Substitutions in a minibinder against a CYTH domain

The binder covers a largely nonpolar surface of a CYTH domain-containing protein from Pseudomonadota. Strands bearing aliphatic and aromatic side chains lie beside a helix, with a few charged residues among them. The binder has 63 residues and meets this surface with two helices. All structures and outcomes here are computed predictions, and experiments might show something different.

Target sequence: MGIEIERRFLVETDAWRAAFSAGGGAARRLRQIYLAADETRTIRIRVTEGVSAALTIKLGAGLSRGEFEYAIPLADADAMAVGALGQPIDKTRHDIPLGRHTIELDVYEGALAHLVVAEIELETETDVLDLPAWLGREITGDPAYSNARLALAGRP

Starting binder: MSERQRELLERFADLLFKVAEKIAEDIAGIKDPEEKKEAAEEALSILLDAFDRWFERVLEAER

The two are predicted to dock like this:
């Protein structure tokens, strides 16, 4: 079981693209479906680039949450989609360096088009970050922007 | 129950077994016995809830 600590921001300009190019980072397409979601617990299946899949269980409340994640066969991910909650989330994740941290910048597609969210995973809850000027409003912990809520209810 | 529904049920059951096995491996690393028990119970509870609701949706989709 891993612990995840992250900060999340809206991004409302294209200025991040120059930083992405300069950093030589990678991008990858993600499809996510939810099998269970409540305020403190989720079960998610993520398919990466259409070729690999993982099942993630997130548990707990607060800033640091327990996480179980397991690779699963792609065929199982496809079979589970029949019972998915809400709509699948499609997005492209871009890695942008930020010192010793990485910004994971997601550009959402389809029904969530034009939504762009940056996530920065921290080592501790007290990490100090030199935030780029192109980051917008911080939405850390805002339930309207959780991926589970986006799948169930769309953009806020 | 249709042939497709049976296949989906079997695949989900196999997945649950694999996930439970991996959860057990991760939980083995938790030192506090009380914390270990709580993590196991919570993870299995949400898996069973997800299976139950998933199966209901699969039955509805057969129509």
């Amino acid at each position: 079981m891993g612990i995840e600590i992250e900060r999340r921001f809206l991004v409302e300009t294209d200025a991040w693209r120059a930083a992405f190019s300069a950093g030589g980072g990678a991008a990858r397409r993600l499809r996510q479906i939810y099998l269970a979601a409540d305020e403190t617990r989720t079960i998610r299946i993520r398919v990466t680039e259409g070729v690999s899949a993982a099942l993630t269980i997130k548990l707990g409340a607060g800033l640091s949450r327990g996480e179980f994640e397991y690779a699963i066969p792609l065929a199982d991910a496809d079979a589970m989609a029949v019972g998915a909650l809400g709509q699948p989330i499609d997005k492209t994740r871009h890695d942008i360096p930020l010192g010793r941290h990485t910004i994971e910048l997601d550009v959402y597609e389809g029904a969530l088009a034009h939504l762009v969210v940056a996530e920065i995973e921290l080592e501790t809850e007290t990490d100090v970050l030199d935030l780029p000027a192109w980051l917008g409003r911080e939405i850390t912990g805002d339930p309207a922007y959780s991926n589970a809520r986006l799948a169930l209810a769309g953009r806020p | 129950m249709s042939e497709r529904q049976r296949e989906l049920l079997e695949r989900f059951a196999d997945l649950l077994f694999k996930v439970a096995e991996k959860i057990a491996e991760d939980i083995a690393g938790i030192k506090d016995p009380e914390e270990k028990k709580e993590a196991a119970e919570e993870a299995l509870s949400i898996l069973l809830d997800a299976f139950d609701r998933w199966f209901e949706r699969v039955l509805e989709a057969e129509r």

On the binder's first helix, Arg11 forms a salt bridge with target Asp76, Phe12 and Leu15 rest on target Met80, and Val19 and Ile23 meet target Tyr70. On the second, Ile46 and Leu47 lie against the target's strands, while Trp54 and Arg57 hydrogen-bond to its helix backbone. This design is the current lead until a mutant outranks it, and each mutant is made from the lead of the moment.

The mutant with Arg11Ser, Leu47Tyr, Trp54Leu and Arg57Leu ranks lower than the start. It has no reliable pose, but it removes the side chains that bond to target Asp76, Met80 and Gly83, a plausible cost.

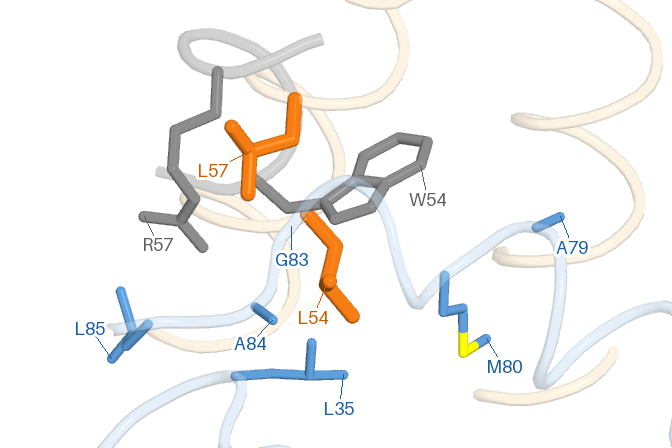
Arg57Leu and Trp54Leu near target Met80, Gly83 and Leu85, with old side chains gray, new ones orange and target residues blue. The close-ups each come from a single predicted structure, whose polar contacts are dashed; the text goes by what most predictions agree on, which may be fewer bonds.

Combining Arg11Ala, Phe12Leu, Ile23Ala and Trp54Phe is predicted to diminish binding. The new contacts are uncertain. Losing the salt bridge while shrinking side chains against target Met80, Phe68 and Tyr70 may remove too much at once.

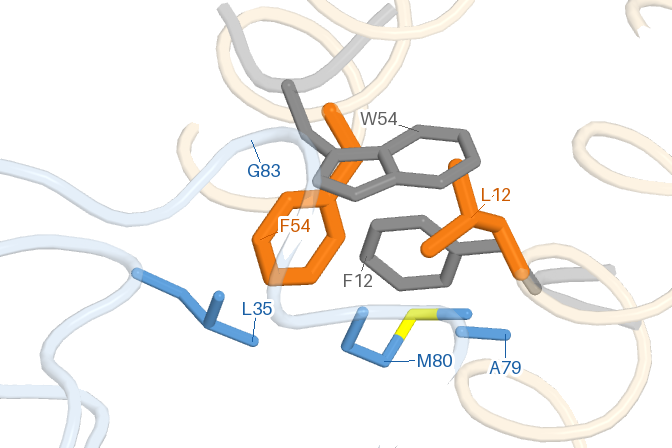
Trp54Phe and Phe12Leu, overlaid on the earlier pose, near target Leu35 and Met80.

Arg4Tyr, Val19Ile, Ile23Ala and Arg53Asn together rank higher, and this mutant becomes the current lead. Asn53 hydrogen-bonds to the backbone of target Leu35 and touches target Leu85, where arginine had no lasting contact. Ile19 keeps valine's partners, target Leu55 and Tyr70, and Tyr4 makes no stable contact. Ala23 trades packing for a hydrogen bond from its backbone to target Tyr70, perhaps because a small side chain lets the helix approach. No single substitution can be given the credit.

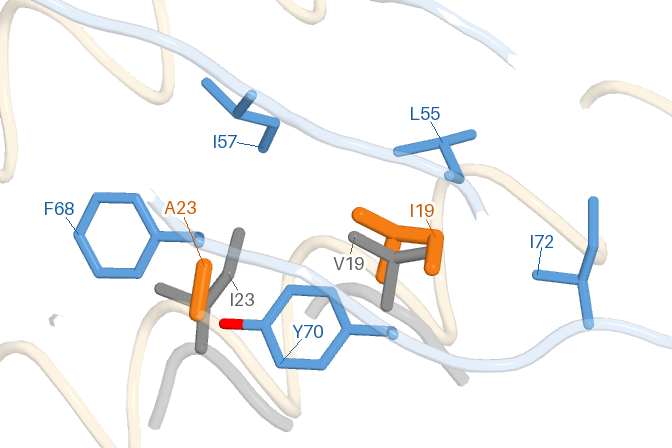
Val19Ile and Ile23Ala beside target Leu55, Phe68 and Tyr70.

Arg11Ala, Ile19Phe, Lys22Pro and Ile46Trp are expected to reduce affinity sharply. No dependable pose emerges. Proline probably disturbs the helix where lysine lay against target Tyr70, and tryptophan may not fit where isoleucine met target Ala36, Arg41 and Ile43.

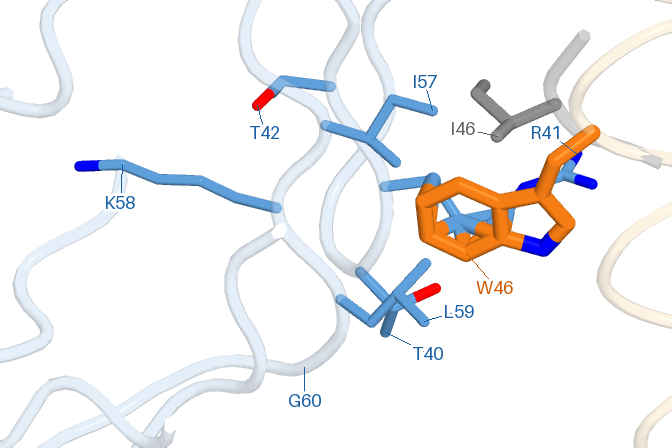
Ile46Trp near target Arg41, Ile57 and Leu59.

A mutant carrying Leu8Phe, Glu42Lys, Ser45Val and Leu47Ala ranks far lower. Its placement is unresolved, but it puts a positive charge near target Arg41, removes the hydrogen bond from binder Ser45 to that arginine, and shortens a side chain that reached target Ile43 and Ile57. Any of these could contribute.

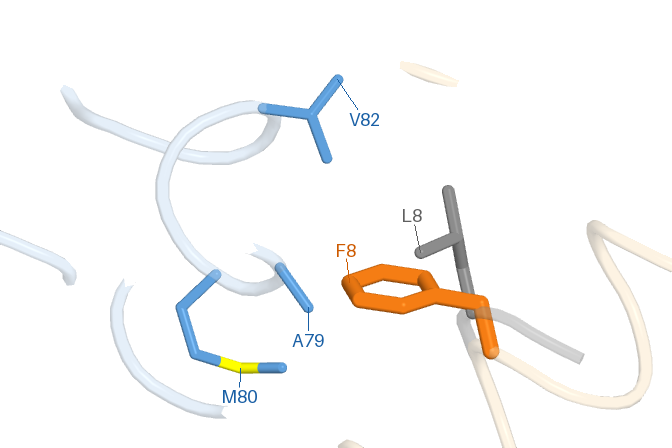
Leu8Phe, overlaid on the earlier pose, near target Ala79, Met80 and Val82.

Leu47Glu alone is predicted to be very harmful. Leucine sits against target Ile43 and Ile57, whereas the mutant cannot be placed with confidence. The likely reason is the cost of stripping water from a carboxylate among nonpolar side chains.

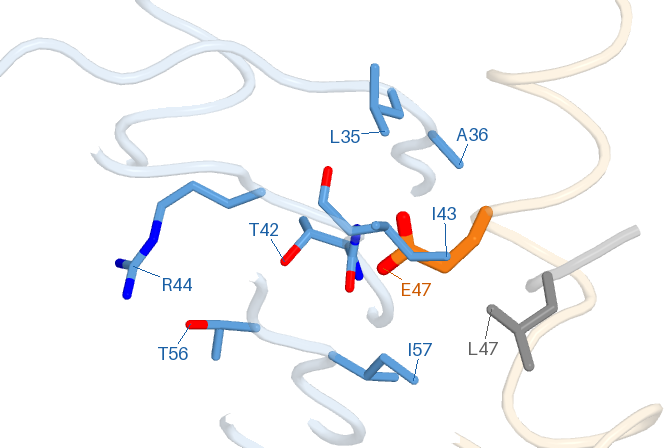
Leu47Glu, overlaid on the earlier pose, near target Ile43 and Ile57.

With Ile27Val, Ile46Gln and Ala50Leu, the design ranks far lower. In the lead, these positions touch target Phe68, Ile43 and Leu35, respectively, and the mutant's contacts are unknown. Glutamine may be too polar for its site, or leucine too large for the space alanine fills.

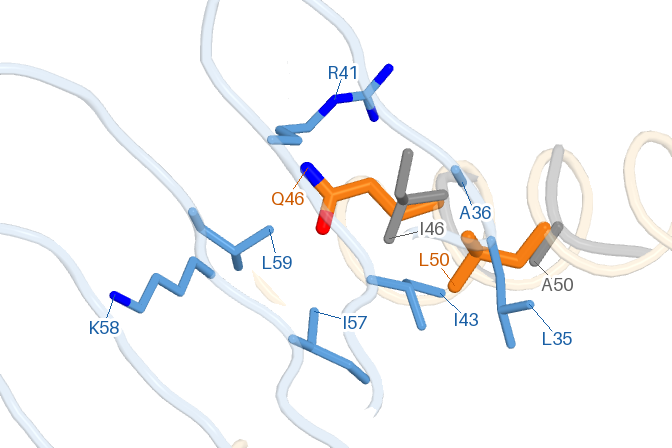
Ile46Gln and Ala50Leu, overlaid on the earlier pose, near target Leu35, Arg41 and Ile43.

Ala39Val is predicted to boost binding and is carried forward. Alanine only grazes target Leu59, while valine reaches the ring of target Phe68. The added nonpolar contact appears to outweigh the packing lost between binder Glu42 and target Arg41.

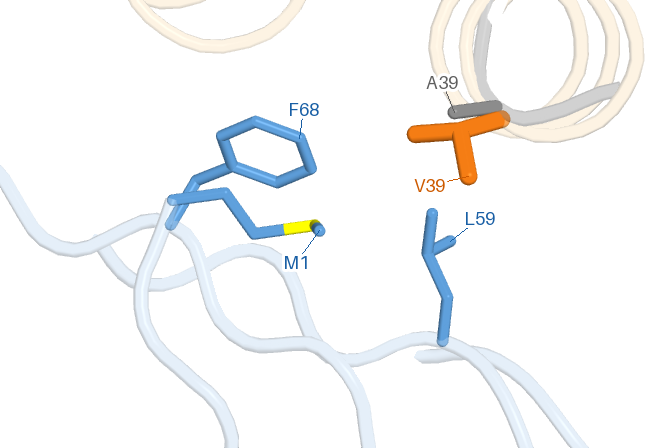
Ala39Val among target Met1, Leu59 and Phe68.

Pairing Arg11Ile with Val39Met is expected to reduce affinity greatly. The pose is uncertain, but isoleucine cannot reproduce arginine's salt bridge to target Asp76 or its hydrogen bond to the backbone of target Ala75. Methionine may also fit target Phe68 less well than valine.

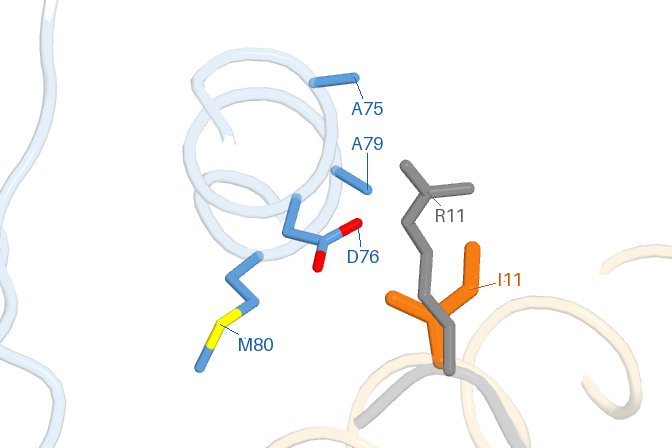
Arg11Ile beside target Ala75, Asp76, Ala79 and Met80.

Glu21Lys, Glu42Asp and Ser45Glu are predicted to be helpful, and all three enter the current lead. Asp42 keeps the contact with target Leu59 and adds a salt bridge to target Arg41, while Glu45 turns serine's hydrogen bond to that arginine into a salt bridge. Position 21 stays off the interface, so charge pairing is the likelier explanation.

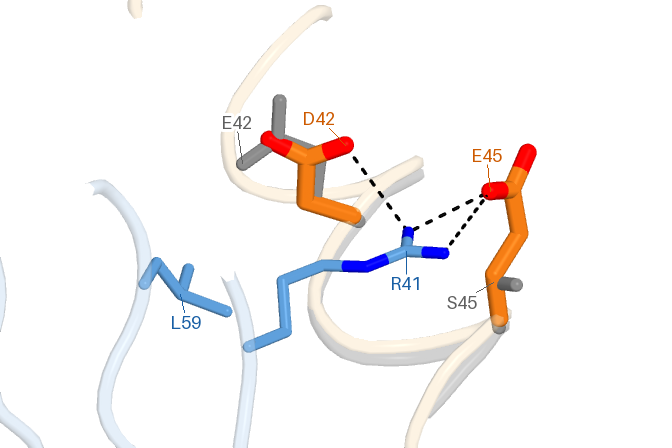
Glu42Asp and Ser45Glu near target Arg41 and Leu59.

The mutant with Asp49Met and Trp54Phe ranks higher and takes over as the current lead. Aspartate sat close to the like charge of target Asp38, and methionine instead rests on target Ala36. Phenylalanine retains tryptophan's contacts with target Met80, Val82 and Gly83. Relief of repulsion may explain the gain, though neither substitution is tested alone.

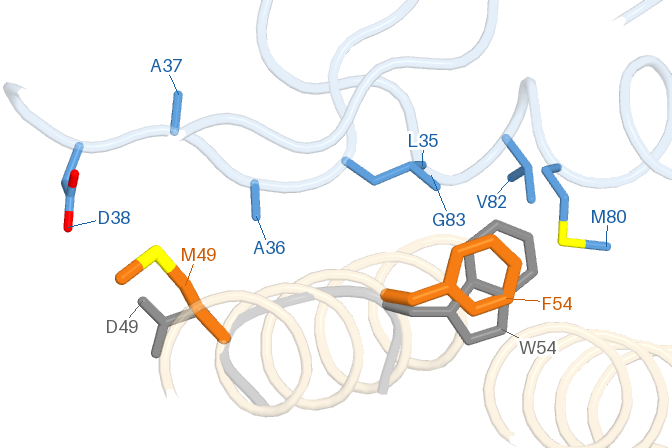
Trp54Phe and Asp49Met near target Ala36, Asp38, Met80 and Val82.

Phe12Met is predicted to be harmless but offers no gain, so Phe12 stays. Methionine loses touch with target Leu35 yet still meets target Met80, suggesting that a ring is not essential here.

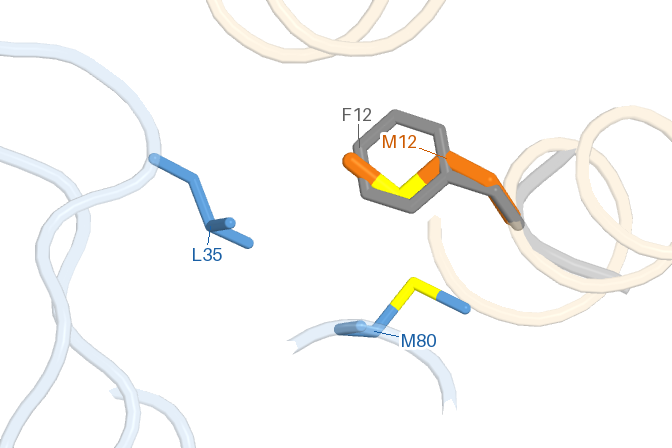
Phe12Met beside target Leu35 and Met80.

Arg11Asn together with Asn53Tyr is predicted to diminish binding severely. The mutant's contacts cannot be read reliably. A short, neutral asparagine cannot keep the salt bridge to target Asp76, and tyrosine may be too bulky where binder Asn53 bonded to the backbone of target Leu35.

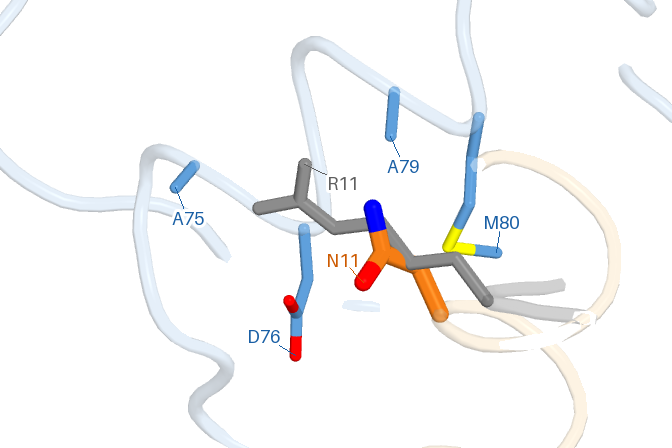
Arg11Asn beside target Ala75, Asp76, Ala79 and Met80.

Asp26Glu, Glu45Gln and Met49Ser leave the ranking about the same and are not kept. Glu26 adds a hydrogen bond to the backbone of target Met1, while Gln45 gives up the salt bridge to target Arg41 and Ser49 scarcely reaches target Ala36. Gains and losses may cancel.

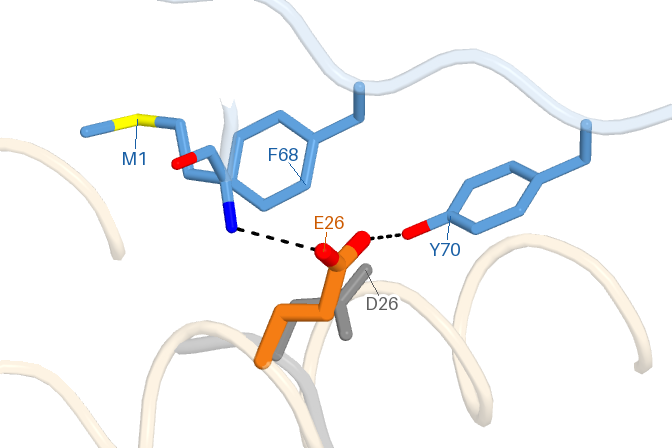
Asp26Glu near target Met1, Phe68 and Tyr70.

The combination of Ile27Arg, Ile30Met, Asp42Gln and Arg57Gln ranks far lower. Arg27 only brushes target Phe68, on which isoleucine rested, and position 30 remains marginal. Gln42 loses the salt bridge to target Arg41, and Gln57 loses the hydrogen bond to the backbone of target Ala84. Binder Arg11 also slips off target Ala79 and Met80, and these scattered losses probably add up.

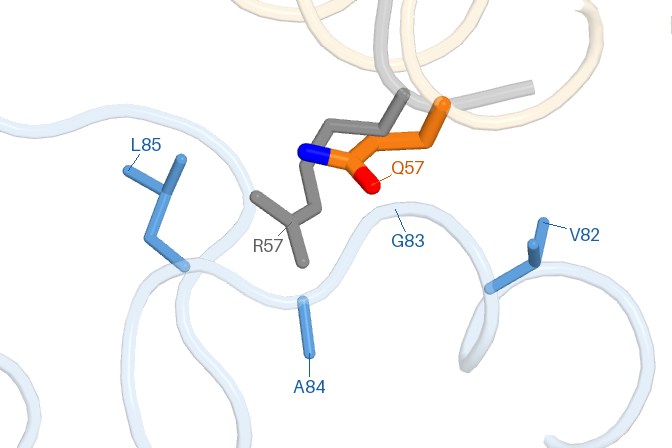
Arg57Gln near target Val82, Gly83, Ala84 and Leu85.

Glu35Met with Ala43Val is expected to enhance affinity, and both are kept. Position 35 just grazes target Met1 before and after. Ala43 hardly reached target Leu59, whereas valine lies against target Phe68, which binder Ala23 now meets too. Fuller cover of that ring may outweigh the contacts lost with target Thr42 and Ile57.

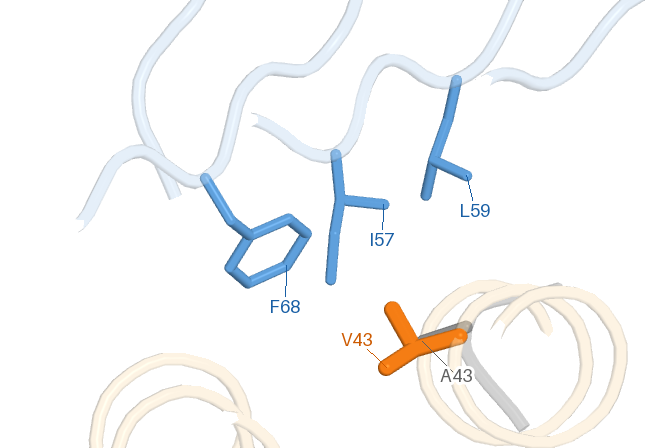
Ala43Val among target Ile57, Leu59 and Phe68.

This last mutant is the best design overall. It ranks far higher than the start, and its interface is predicted with confidence.

Final binder: MSEYQRELLERFADLLFKIAKKAAEDIAGIKDPEMKKEVAEDVLEILLMAFDNFFERVLEAER

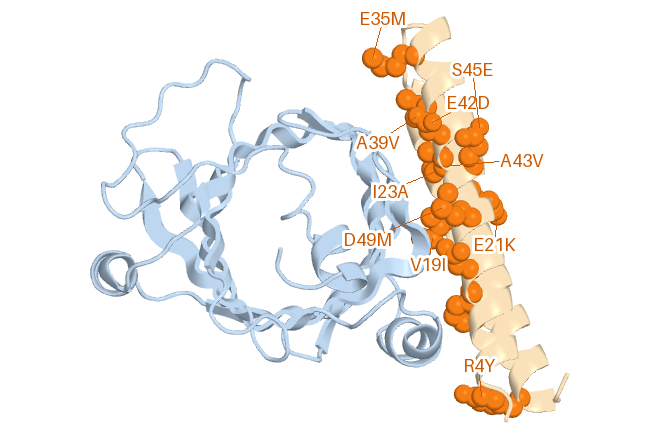
The whole final complex, with the target pale blue, the binder pale orange and side chains that differ from the start as orange spheres.

The predictions favor a closely fitted nonpolar core with polar anchors around it. Binder Ala23, Ile27, Val39 and Val43 surround target Phe68, and Ile19 meets target Leu55 and Tyr70. Aliphatic Ile46 and Leu47 cover target Ile43, while larger nonpolar side chains at binder positions 12, 15 and 54 cover target Met80. Among the anchors, the predictions favor arginine at 11 for target Asp76, acidic residues at 42 and 45 for target Arg41, and Asn53 and Arg57 for hydrogen bonds to the target's backbone. Every mutant lacking Arg11 ranks lower, though each carries other substitutions too.

The clearest thing to avoid is a negative charge at binder position 47. Mutants with several substitutions also argue against like charges beside target Arg41 or Asp38, proline within the first helix, a polar or oversized residue at 46, and bulky side chains at 50 or 53.